# Substitutions in a helical minibinder against a DUF2179 protein

A tryptophan on one of the target's helices offers its broad indole ring to both helices of the starting binder, amid a mix of hydrophobic and charged side chains. The target is a DUF2179 domain-containing protein from the Terrabacteria group, and the binder is a 71-residue minibinder.

Target sequence: MNTLVLCLKIFFARVFDVTLGTTRMILTVKEKRVYAMIVGFIEVTVWFLVAKEAITNAGNSLYVVFSYAGGYAVGTFVGSFLSSKIIDGKLKVQVITQNNDLDVLDKIKDAGFGVSAIPTHDNKLMLIIEVDKKHYPKLKKLIDKIDDKAFISVNETKYVEKGYFQKK

Starting design: MAEVKYLLIFLAFAEIYNDFYTDAAILKRTFSKRGGKGNKKEFEKLLDRVEKKFDFREKFLQALAAEILAE

This is the structural model for those sequences.
């Protein structure tokens, strides 16, 4: 009966330590060096203890192998999903709103987003905002507060040069 | 069935190689989008950290495998 407890321990510990690996990489690219070091230390410590326990105590149980590999697979999926949403994404957000106040631009700029405004011929305002994917929820909440009926178009940006970005 | 230890050791080695290439790909993707000359120096510094983590894990796994397989 120790096999079930071992498999559960290995599986969840593996998901945990693999997810910490992605967290460390996110902190590393965000220049949070002390936090990345701490998370990396915990990650490697947990990995080593789990790997040693799995290899030493597996006996002949293939369930331990599946728990180890399964935890890695789930942790990799979670980590890959998190990384693609946080680290790499730049979004080009286009908003069409009937709110023509200059206050709209100032509110967006004060929140730390670069914005350009283009008047349309039908008395609407087109806003063009370049933002990191991780900051889009904050931007969307701001836009919804300004005009909850605004048309929003979001595209992923392949290349950006000489821009202003909020670094959070 | 006596081969479960060998299979786990194999999977652990495969894992650390895959982790290394995954981390390198994340760095390459992140810094290719930022551009700039200063980013190349920062990229190389962070890649060195990833390589050192890989080397550390590989050495620990080799030592563990040698100890277990000597039994």
């Amino acid at each position: 009966m120790n096999t079930l407890v071992l498999c559960l321990k290995i599986f969840f510990a593996r998901v945990f330590d693999v997810t910490l690996g992605t967290t460390r990489m996110i902190l590393t690219v965000k220049e949070k060096r002390v936090y990345a070091m701490i998370v990396g230390f915990i990650e490697v410590t947990v990995w080593f203890l789990v790997a040693k326990e799995a290899i030493t105590n597996a006996g002949n149980s293939l369930y331990v192998v599946f728990s180890y590999a399964g935890g890695y697979a789930v942790g990799t999926f979670v980590g890959s999903f998190l990384s693609s949403k946080i680290i790499d994404g730049k979004l080009k957000v286009q908003v069409i709103t009937q709110n023509n106040d200059l206050d709209v631009l100032d509110k967006i700029k004060d929140a730390g987003f670069g914005v350009s405004a283009i008047p349309t011929h039908d008395n609407k305002l087109m806003l063009i905002i370049e933002v990191d994917k991780k900051h889009y929820p904050k931007l969307k909440k701001l836009i919804d507060k300004i005009d909850d009926k605004a048309f929003i178009s979001v595209n992923e940006t392949k290349y950006v040069e000489k821009g202003y970005f909020q670094k959070k | 069935m006596a081969e479960v230890k060998y299979l786990l050791i194999f999977l652990a080695f495969a894992e650390i190689y895959n982790d290394f290439y995954t981390d390198a790909a994340i760095l390459k993707r992140t810094f290719s989008k930022r551009g700039g000359k200063g980013n190349k120096k920062e990229f190389e510094k962070l890649l060195d950290r990833v390589e050192k983590k890989f080397d550390f894990r590989e050495k620990f796994l080799q030592a563990l495998a040698a100890e277990i397989l000597a039994e």

All structures here are computed, and every change in binding is a model's prediction rather than a measurement. Each variant is made from the best design so far and compared with it. Substitutions always refer to the binder.

## V4E + E15F

In the first helix, V4 rests against target N60. E15 forms a salt bridge with target R14, hydrogen bonds to Y68 and lies against Y72, close to the like-charged D17. The variant is predicted to bind much more weakly, and no reliable pose emerges. Loss of the glutamate's polar interactions is a likely cause, though the new charge at position 4 may contribute.

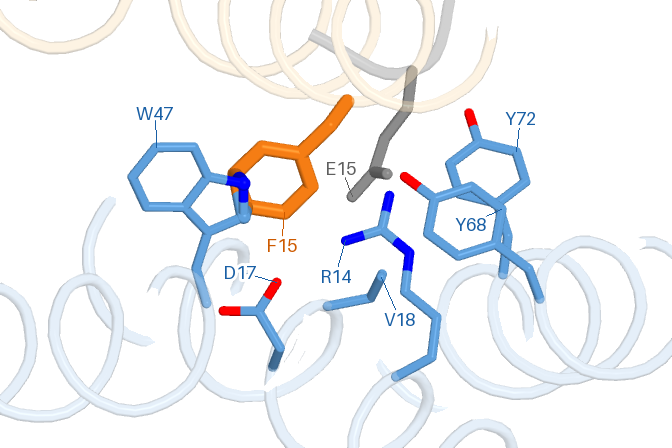
E15F beside target R14, D17, Y68 and Y72, with the old side chain gray, the new one orange and target residues blue. Each close-up shows one of several predicted models, with close polar atoms joined by dashes; only those that persist from model to model count as bonds in the text.

## V4A + T30A

Alanine replaces two first-helix residues: V4, against target N60, and T30, against target V29. Predicted affinity is about the same, so the starting design stays. A4 only grazes target A58, G59, S61 and V65, and A30 brushes V29, suggesting that neither original contact contributes much.

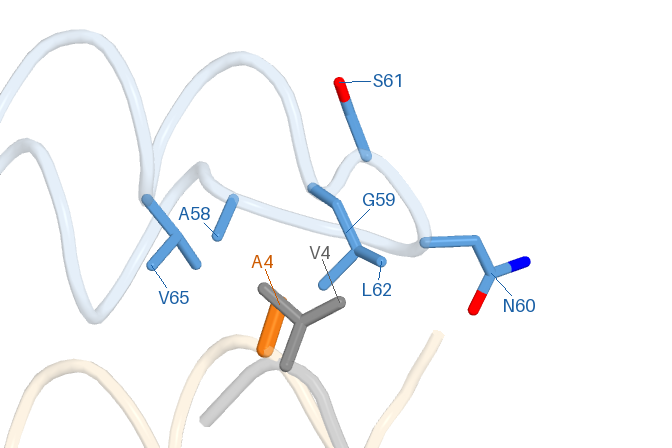
V4A near target A58, G59, N60, S61 and V65.

## V4I

The valine against target N60 grows by one carbon. No real change in affinity is expected, and the substitution is not kept. I4 meets target N60 and L62, while binder F56 loses its contact with target V44. Position 4 seems indifferent to modest changes in size.

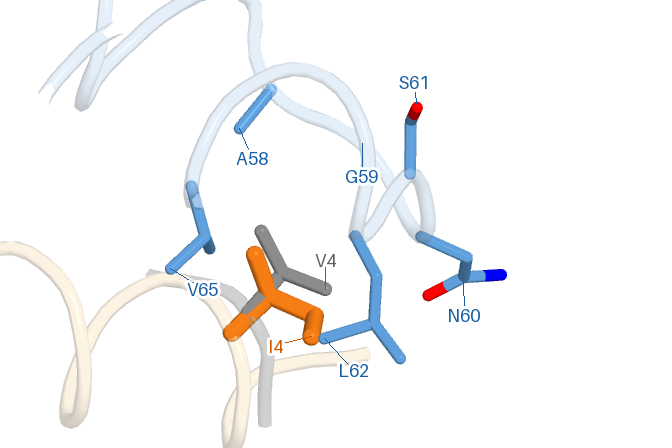
V4I beside target N60, L62 and V65.

## D19F + K53E

First-helix D19 hydrogen bonds to target Y72. In the second helix, K53 pairs with target E43 but sits near the positive R24. Together the substitutions are expected to reduce affinity, and the binder's placement becomes uncertain. Phenylalanine cannot keep the hydrogen bond, and glutamate may be repelled by target E43; either could be responsible.

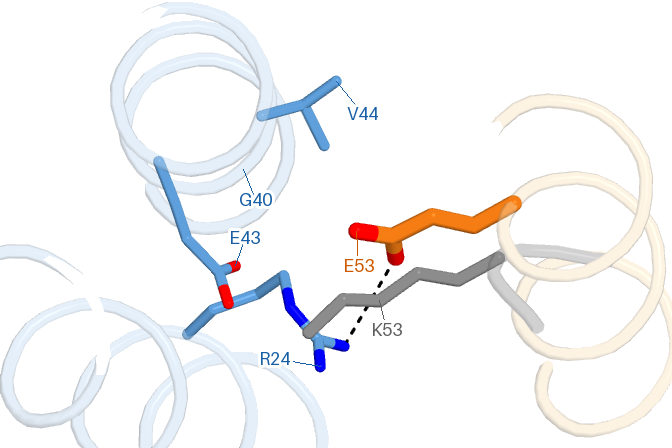
K53E among target R24, G40, E43 and V44.

## K33R + R57Y

K33, in the loop between the binder's helices, forms a salt bridge with target E156, and second-helix R57 lies against target W47. Much weaker binding is predicted, with no dependable pose. Since K33R preserves charge, suspicion falls more on R57Y, which replaces a flexible cation beside the indole with a rigid, neutral ring.

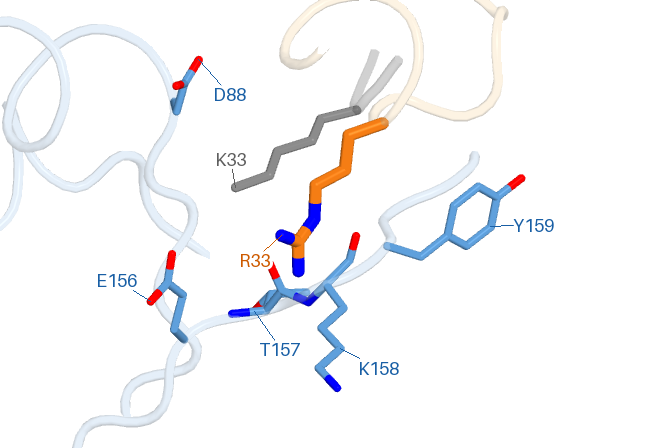
K33R near target D88 and E156, with the variant overlaid on the earlier design's pose.

## L8I + K33M + R57M

First-helix L8 nestles among target I55, V65 and Y68, while K33 pairs with target E156 and R57 touches W47. This variant is predicted to bind far more weakly and cannot be placed reliably. A beta-branched isoleucine may fit the leucine's site poorly, and the methionines remove two positive charges, so the cause is ambiguous.

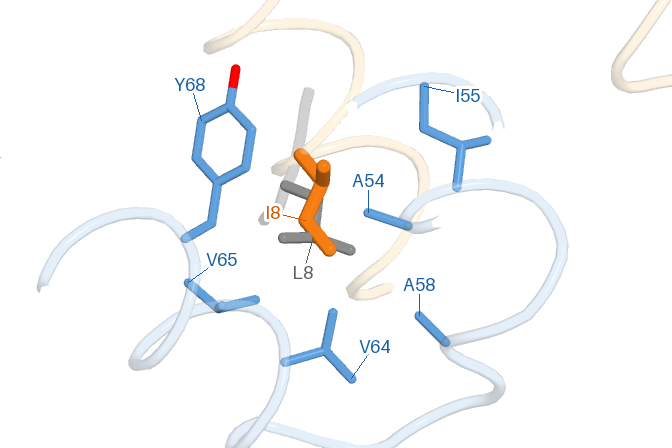
L8I among target A54, I55, V65 and Y68.

## L11K + D23L

Along the first helix, L11 just reaches target V65, and D23 forms a salt bridge with target R24 while touching M25. The pair is expected to reduce affinity sharply. Without a trustworthy pose, the plausible explanations are the missing acid opposite target R24 and a lysine placed beside a nonpolar surface.

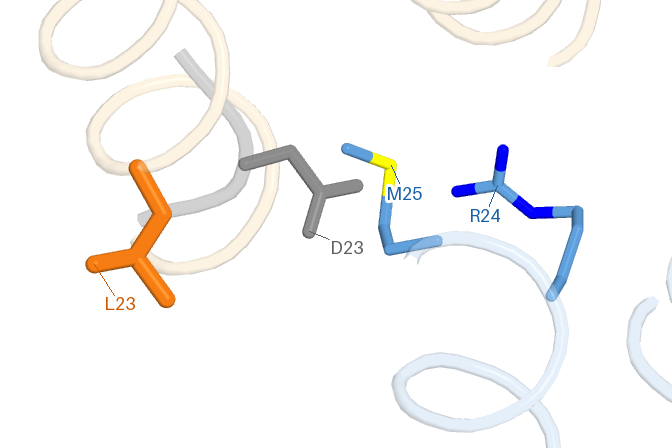
D23L beside target R24 and M25, with the variant superimposed on the earlier design's pose.

## I26T + K33E

I26, in the first helix, leans on target M25, and loop residue K33 pairs with target E156. The variant is predicted to bind more tightly and becomes the best design so far. T26 still touches target M25, whereas E33 finds no lasting partner. The loop's salt bridge thus appears dispensable, but the contacts do not explain the gain.

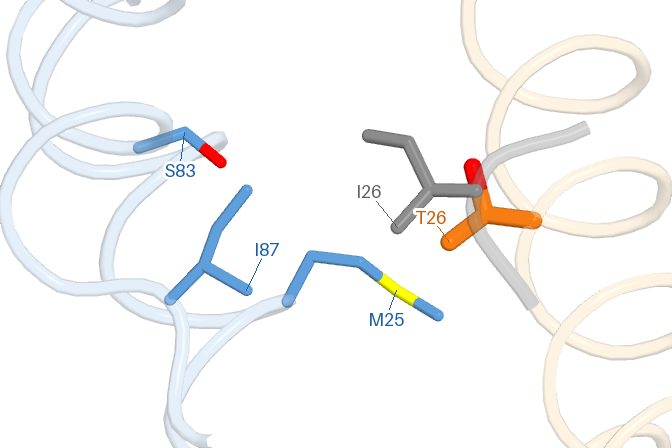
I26T near target M25, S83 and I87.

## E15F + N18V

Two polar residues on successive turns of the first helix become hydrophobic: E15, which engages target R14, Y68 and Y72, and N18, which hydrogen bonds to Y72. Predicted binding is far weaker, and the pose is unresolved. E15F has now fared badly with two different companions, which points toward a need for the glutamate.

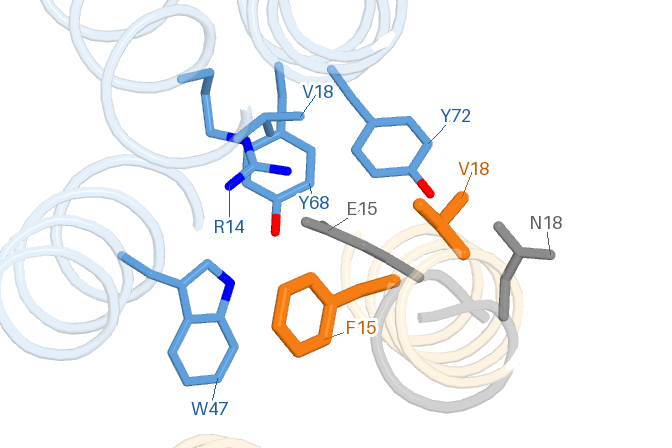
E15F + N18V near target R14, Y68 and Y72, with the variant laid over the earlier design's pose.

## E15D + R57H

The acid paired with target R14 shortens by one methylene, and the arginine against target W47 becomes histidine. The design is predicted to bind more weakly, with no well-defined placement. Aspartate may lack the reach of glutamate, or the shorter, mostly neutral histidine may be a poor stand-in for arginine.

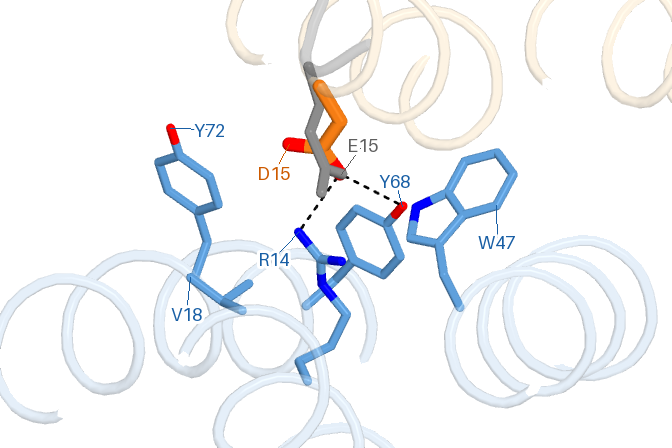
E15D beside target R14, W47, Y68 and Y72.

## A2T + L11Y

Both first-helix residues make only glancing contact, A2 with target N60 and L11 with target V65. Enlarging them is expected to reduce affinity. Y11 reaches target Y68 and A69, and T2 skims G59 and N60, but binder L7 loses its contact with target V65. The bulky ring may gain its contacts at the expense of neighboring packing.

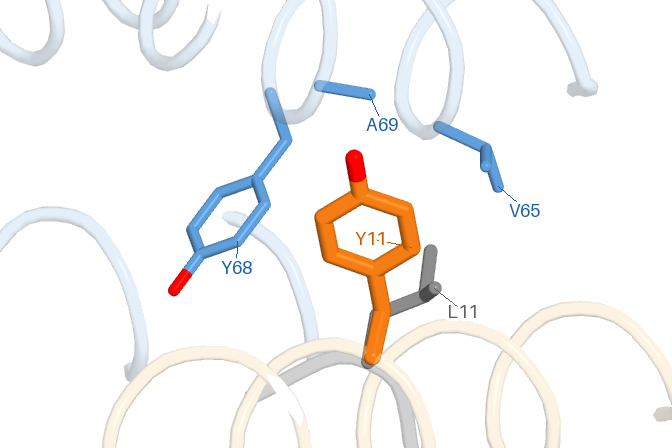
L11Y near target V65, Y68 and A69.

## M1Q + L11F + F60Y

At the binder's N-terminus, M1 touches target N60 and hydrogen bonds to it through the backbone. L11 brushes target V65, and second-helix F60 rests on target F48. Predicted affinity is essentially unchanged, and the variant is set aside. Q1 adds a backbone hydrogen bond with target G59, and Y60 reaches target W47 and bonds to the F48 backbone, while F11 has no stable contact. The extra bonds may merely replace ones made with water.

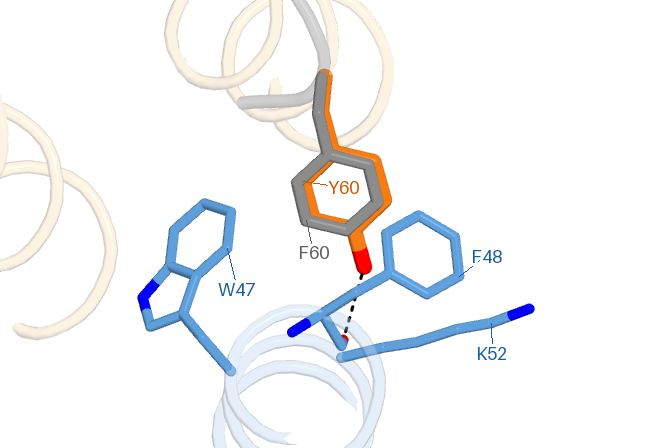
F60Y beside target W47, F48 and K52.

## L11W + E15L

Tryptophan replaces L11, at the edge of target V65, and leucine replaces E15, the partner of target R14, Y68 and Y72. A large loss of affinity is expected, and no convincing pose is found. Every variant with a hydrophobic residue at position 15 has fallen steeply, consistent with a need for the carboxylate, although tryptophan's bulk may also hurt.

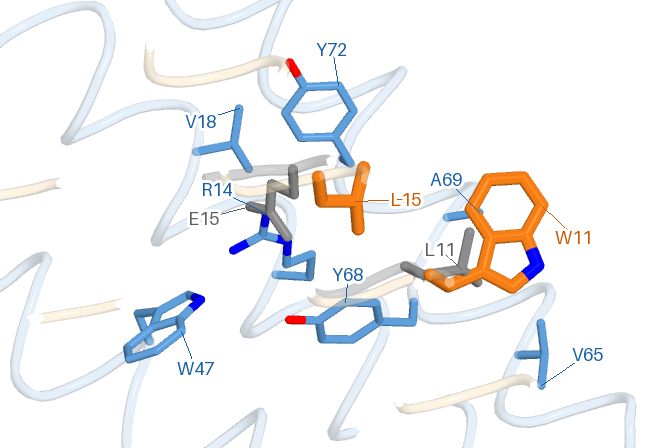
L11W + E15L among target R14, V65, Y68 and Y72.

## L27M + F56L

First-helix L27 sits against target M25, and second-helix F56 against target V44. The variant is predicted to bind more weakly. L56 keeps its contact, but M27 leaves target M25 and only grazes T28. Lost packing at position 27 is the more visible explanation, though the smaller side chain at 56 could matter too.

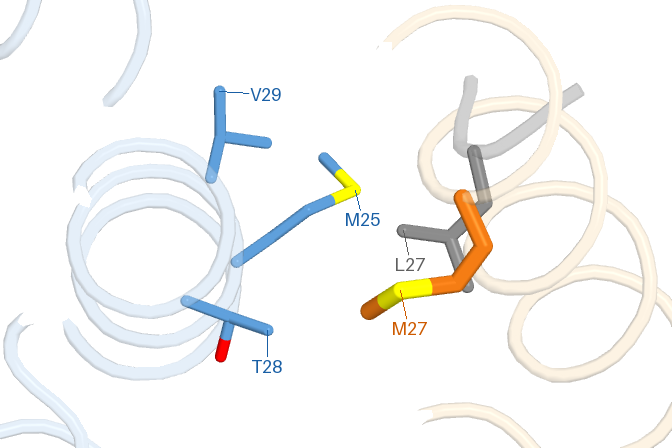
L27M near target M25, T28 and V29.

## K53F

Phenylalanine replaces the second-helix lysine that pairs with target E43, touches V44 and lies near R24. This substitution is expected to enhance affinity and is carried forward. F53 settles against target R24, G40 and V44, and binder R57 takes over the salt bridge to E43. Binder D19 and L64 gain packing with target Y72 and F48 respectively, while binder V4, T26 and F56 lose some. The ring probably helps by covering nonpolar surface and removing repulsion from target R24.

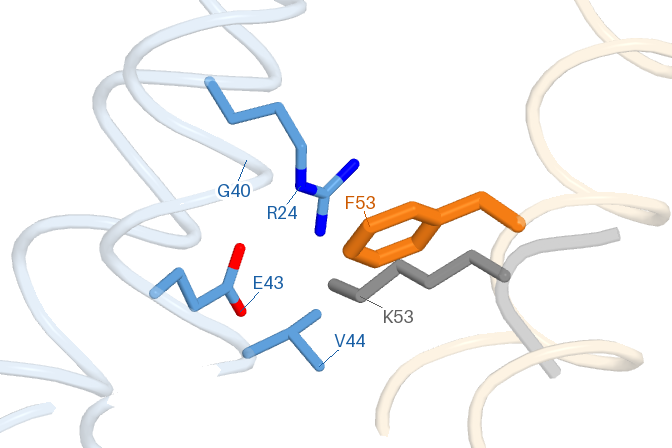
K53F among target R24, G40, E43 and V44.

## L8F + D23N + L64V

L8 fits among target A54, I55, V65 and Y68, and D23 pairs with target R24 beside M25. Late in the second helix, L64 touches target F48 and K52. The combination is predicted to bind much more weakly. F8 adds contacts with target A58 and V64, N23 holds R24 by only a hydrogen bond, and the new valine loses target K52. The missing salt bridge is a plausible cause, as are crowding at position 8 and thinner packing at 64.

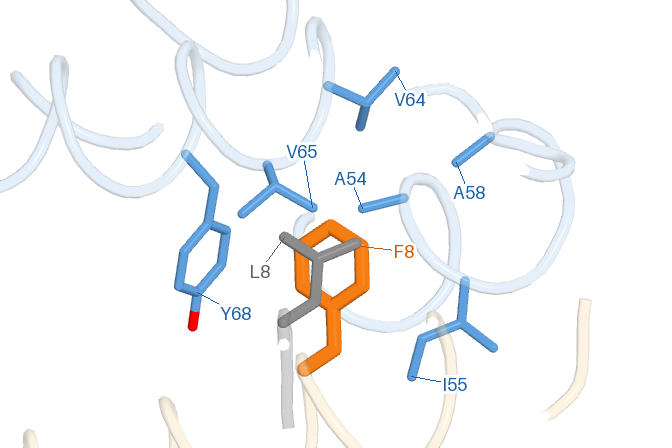
L8F among target A54, I55, A58, V64, V65 and Y68.

## T22R + V50L + R57K

First-helix T22 has no regular partner, second-helix V50 skims target M25, and R57 pairs with target E43 while lying on V44 and W47. Tighter binding is predicted, so all three substitutions join the best design so far. R22 lightly touches target Y72 and T76, L50 brushes R24 and M25, and K57 retains E43 and W47. Binder T26 regains target M25 and L64 reaches A51, although E15 loses its hydrogen bond to Y68. No single substitution can be credited, but lysine seems to preserve what matters at 57, a long, positive side chain.

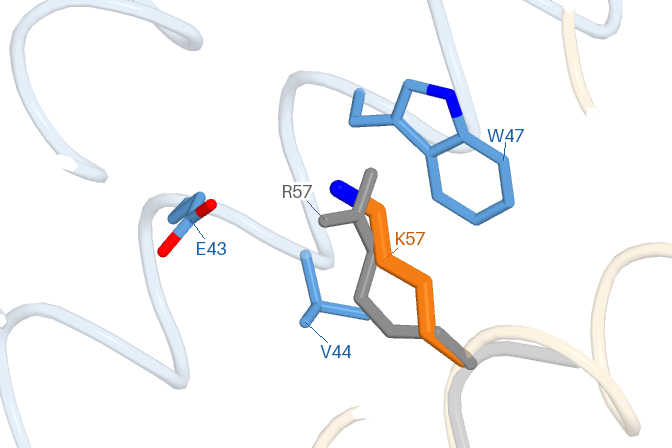
R57K beside target E43, V44 and W47.

## R49T

Second-helix R49 sits close to another positive residue, target R33. With threonine there, expected affinity stays about level, and R49 is retained. T49 makes no persistent contact, and binder R34 gains a salt bridge with target E156. The apparent repulsion probably costs little, perhaps because water screens the charges.

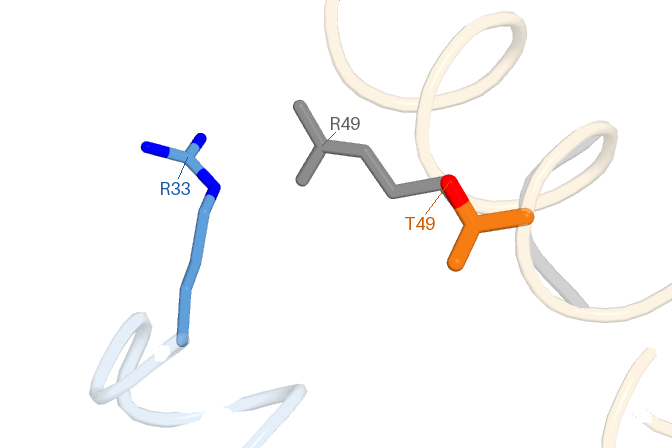
R49T near target R33.

## S32G + F60L

S32, at the end of the first helix, has no consistent target contact, while F60 rests on target V44 and F48. The pair is expected to enhance affinity and is kept. L60 lies against target W47 and F48, binder F56 regains target V44, and G32 remains unengaged. Leucine may fit better beside the aromatic rings, or glycine may ease the turn into the loop.

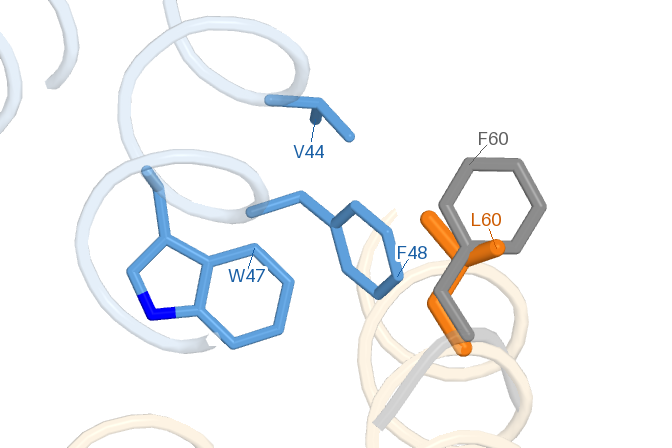
F60L beside target V44, W47 and F48.

## The resulting design

The best design overall carries T22R + I26T + S32G + K33E + V50L + K53F + R57K + F60L. It is predicted to bind far more tightly than the starting design, with a confidently modelled interface.

Final sequence: MAEVKYLLIFLAFAEIYNDFYRDAATLKRTFGERGGKGNKKEFEKLLDRLEKFFDFKEKLLQALAAEILAE

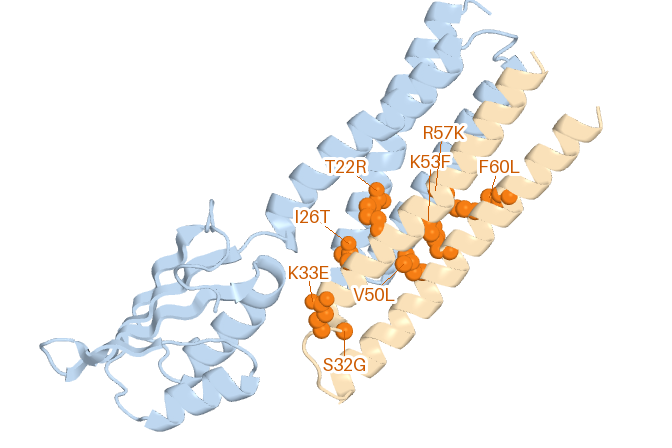
The whole final complex, with the target pale blue, the binder pale orange and side chains that differ from the start as orange spheres.

## What this target wants from a binder

Along the binder's first helix, the predictions favor a polar stripe: glutamate at 15 for target R14, aspartate at 23 for target R24, and hydrogen-bonding residues at 18 and 19 for target Y72. Leucines flank it, at 8 among target I55, V65 and Y68, and at 27 against target M25.

On the second helix, they favor phenylalanine over lysine at 53, against target R24, G40 and V44. This is the only gain traced to a single substitution, and the other preferences are inferred from combinations. Position 57 suits lysine or arginine, spanning target E43 and W47. Hydrophobic residues at 56, 60, 61, 64 and 68 then follow the target helix from V44 to I55.

The predictions argue against removing the acids at 15 and 23 or the positive charge at 57, and suggest caution in replacing L8 or L27. Position 4 tolerates small aliphatic side chains, positions 30 and 49 appear forgiving, and the salt bridge from 33 is expendable. Added contacts alone are a poor guide, since variants with larger rings at 8 or 11 bring no predicted gain even when those rings touch more of the target.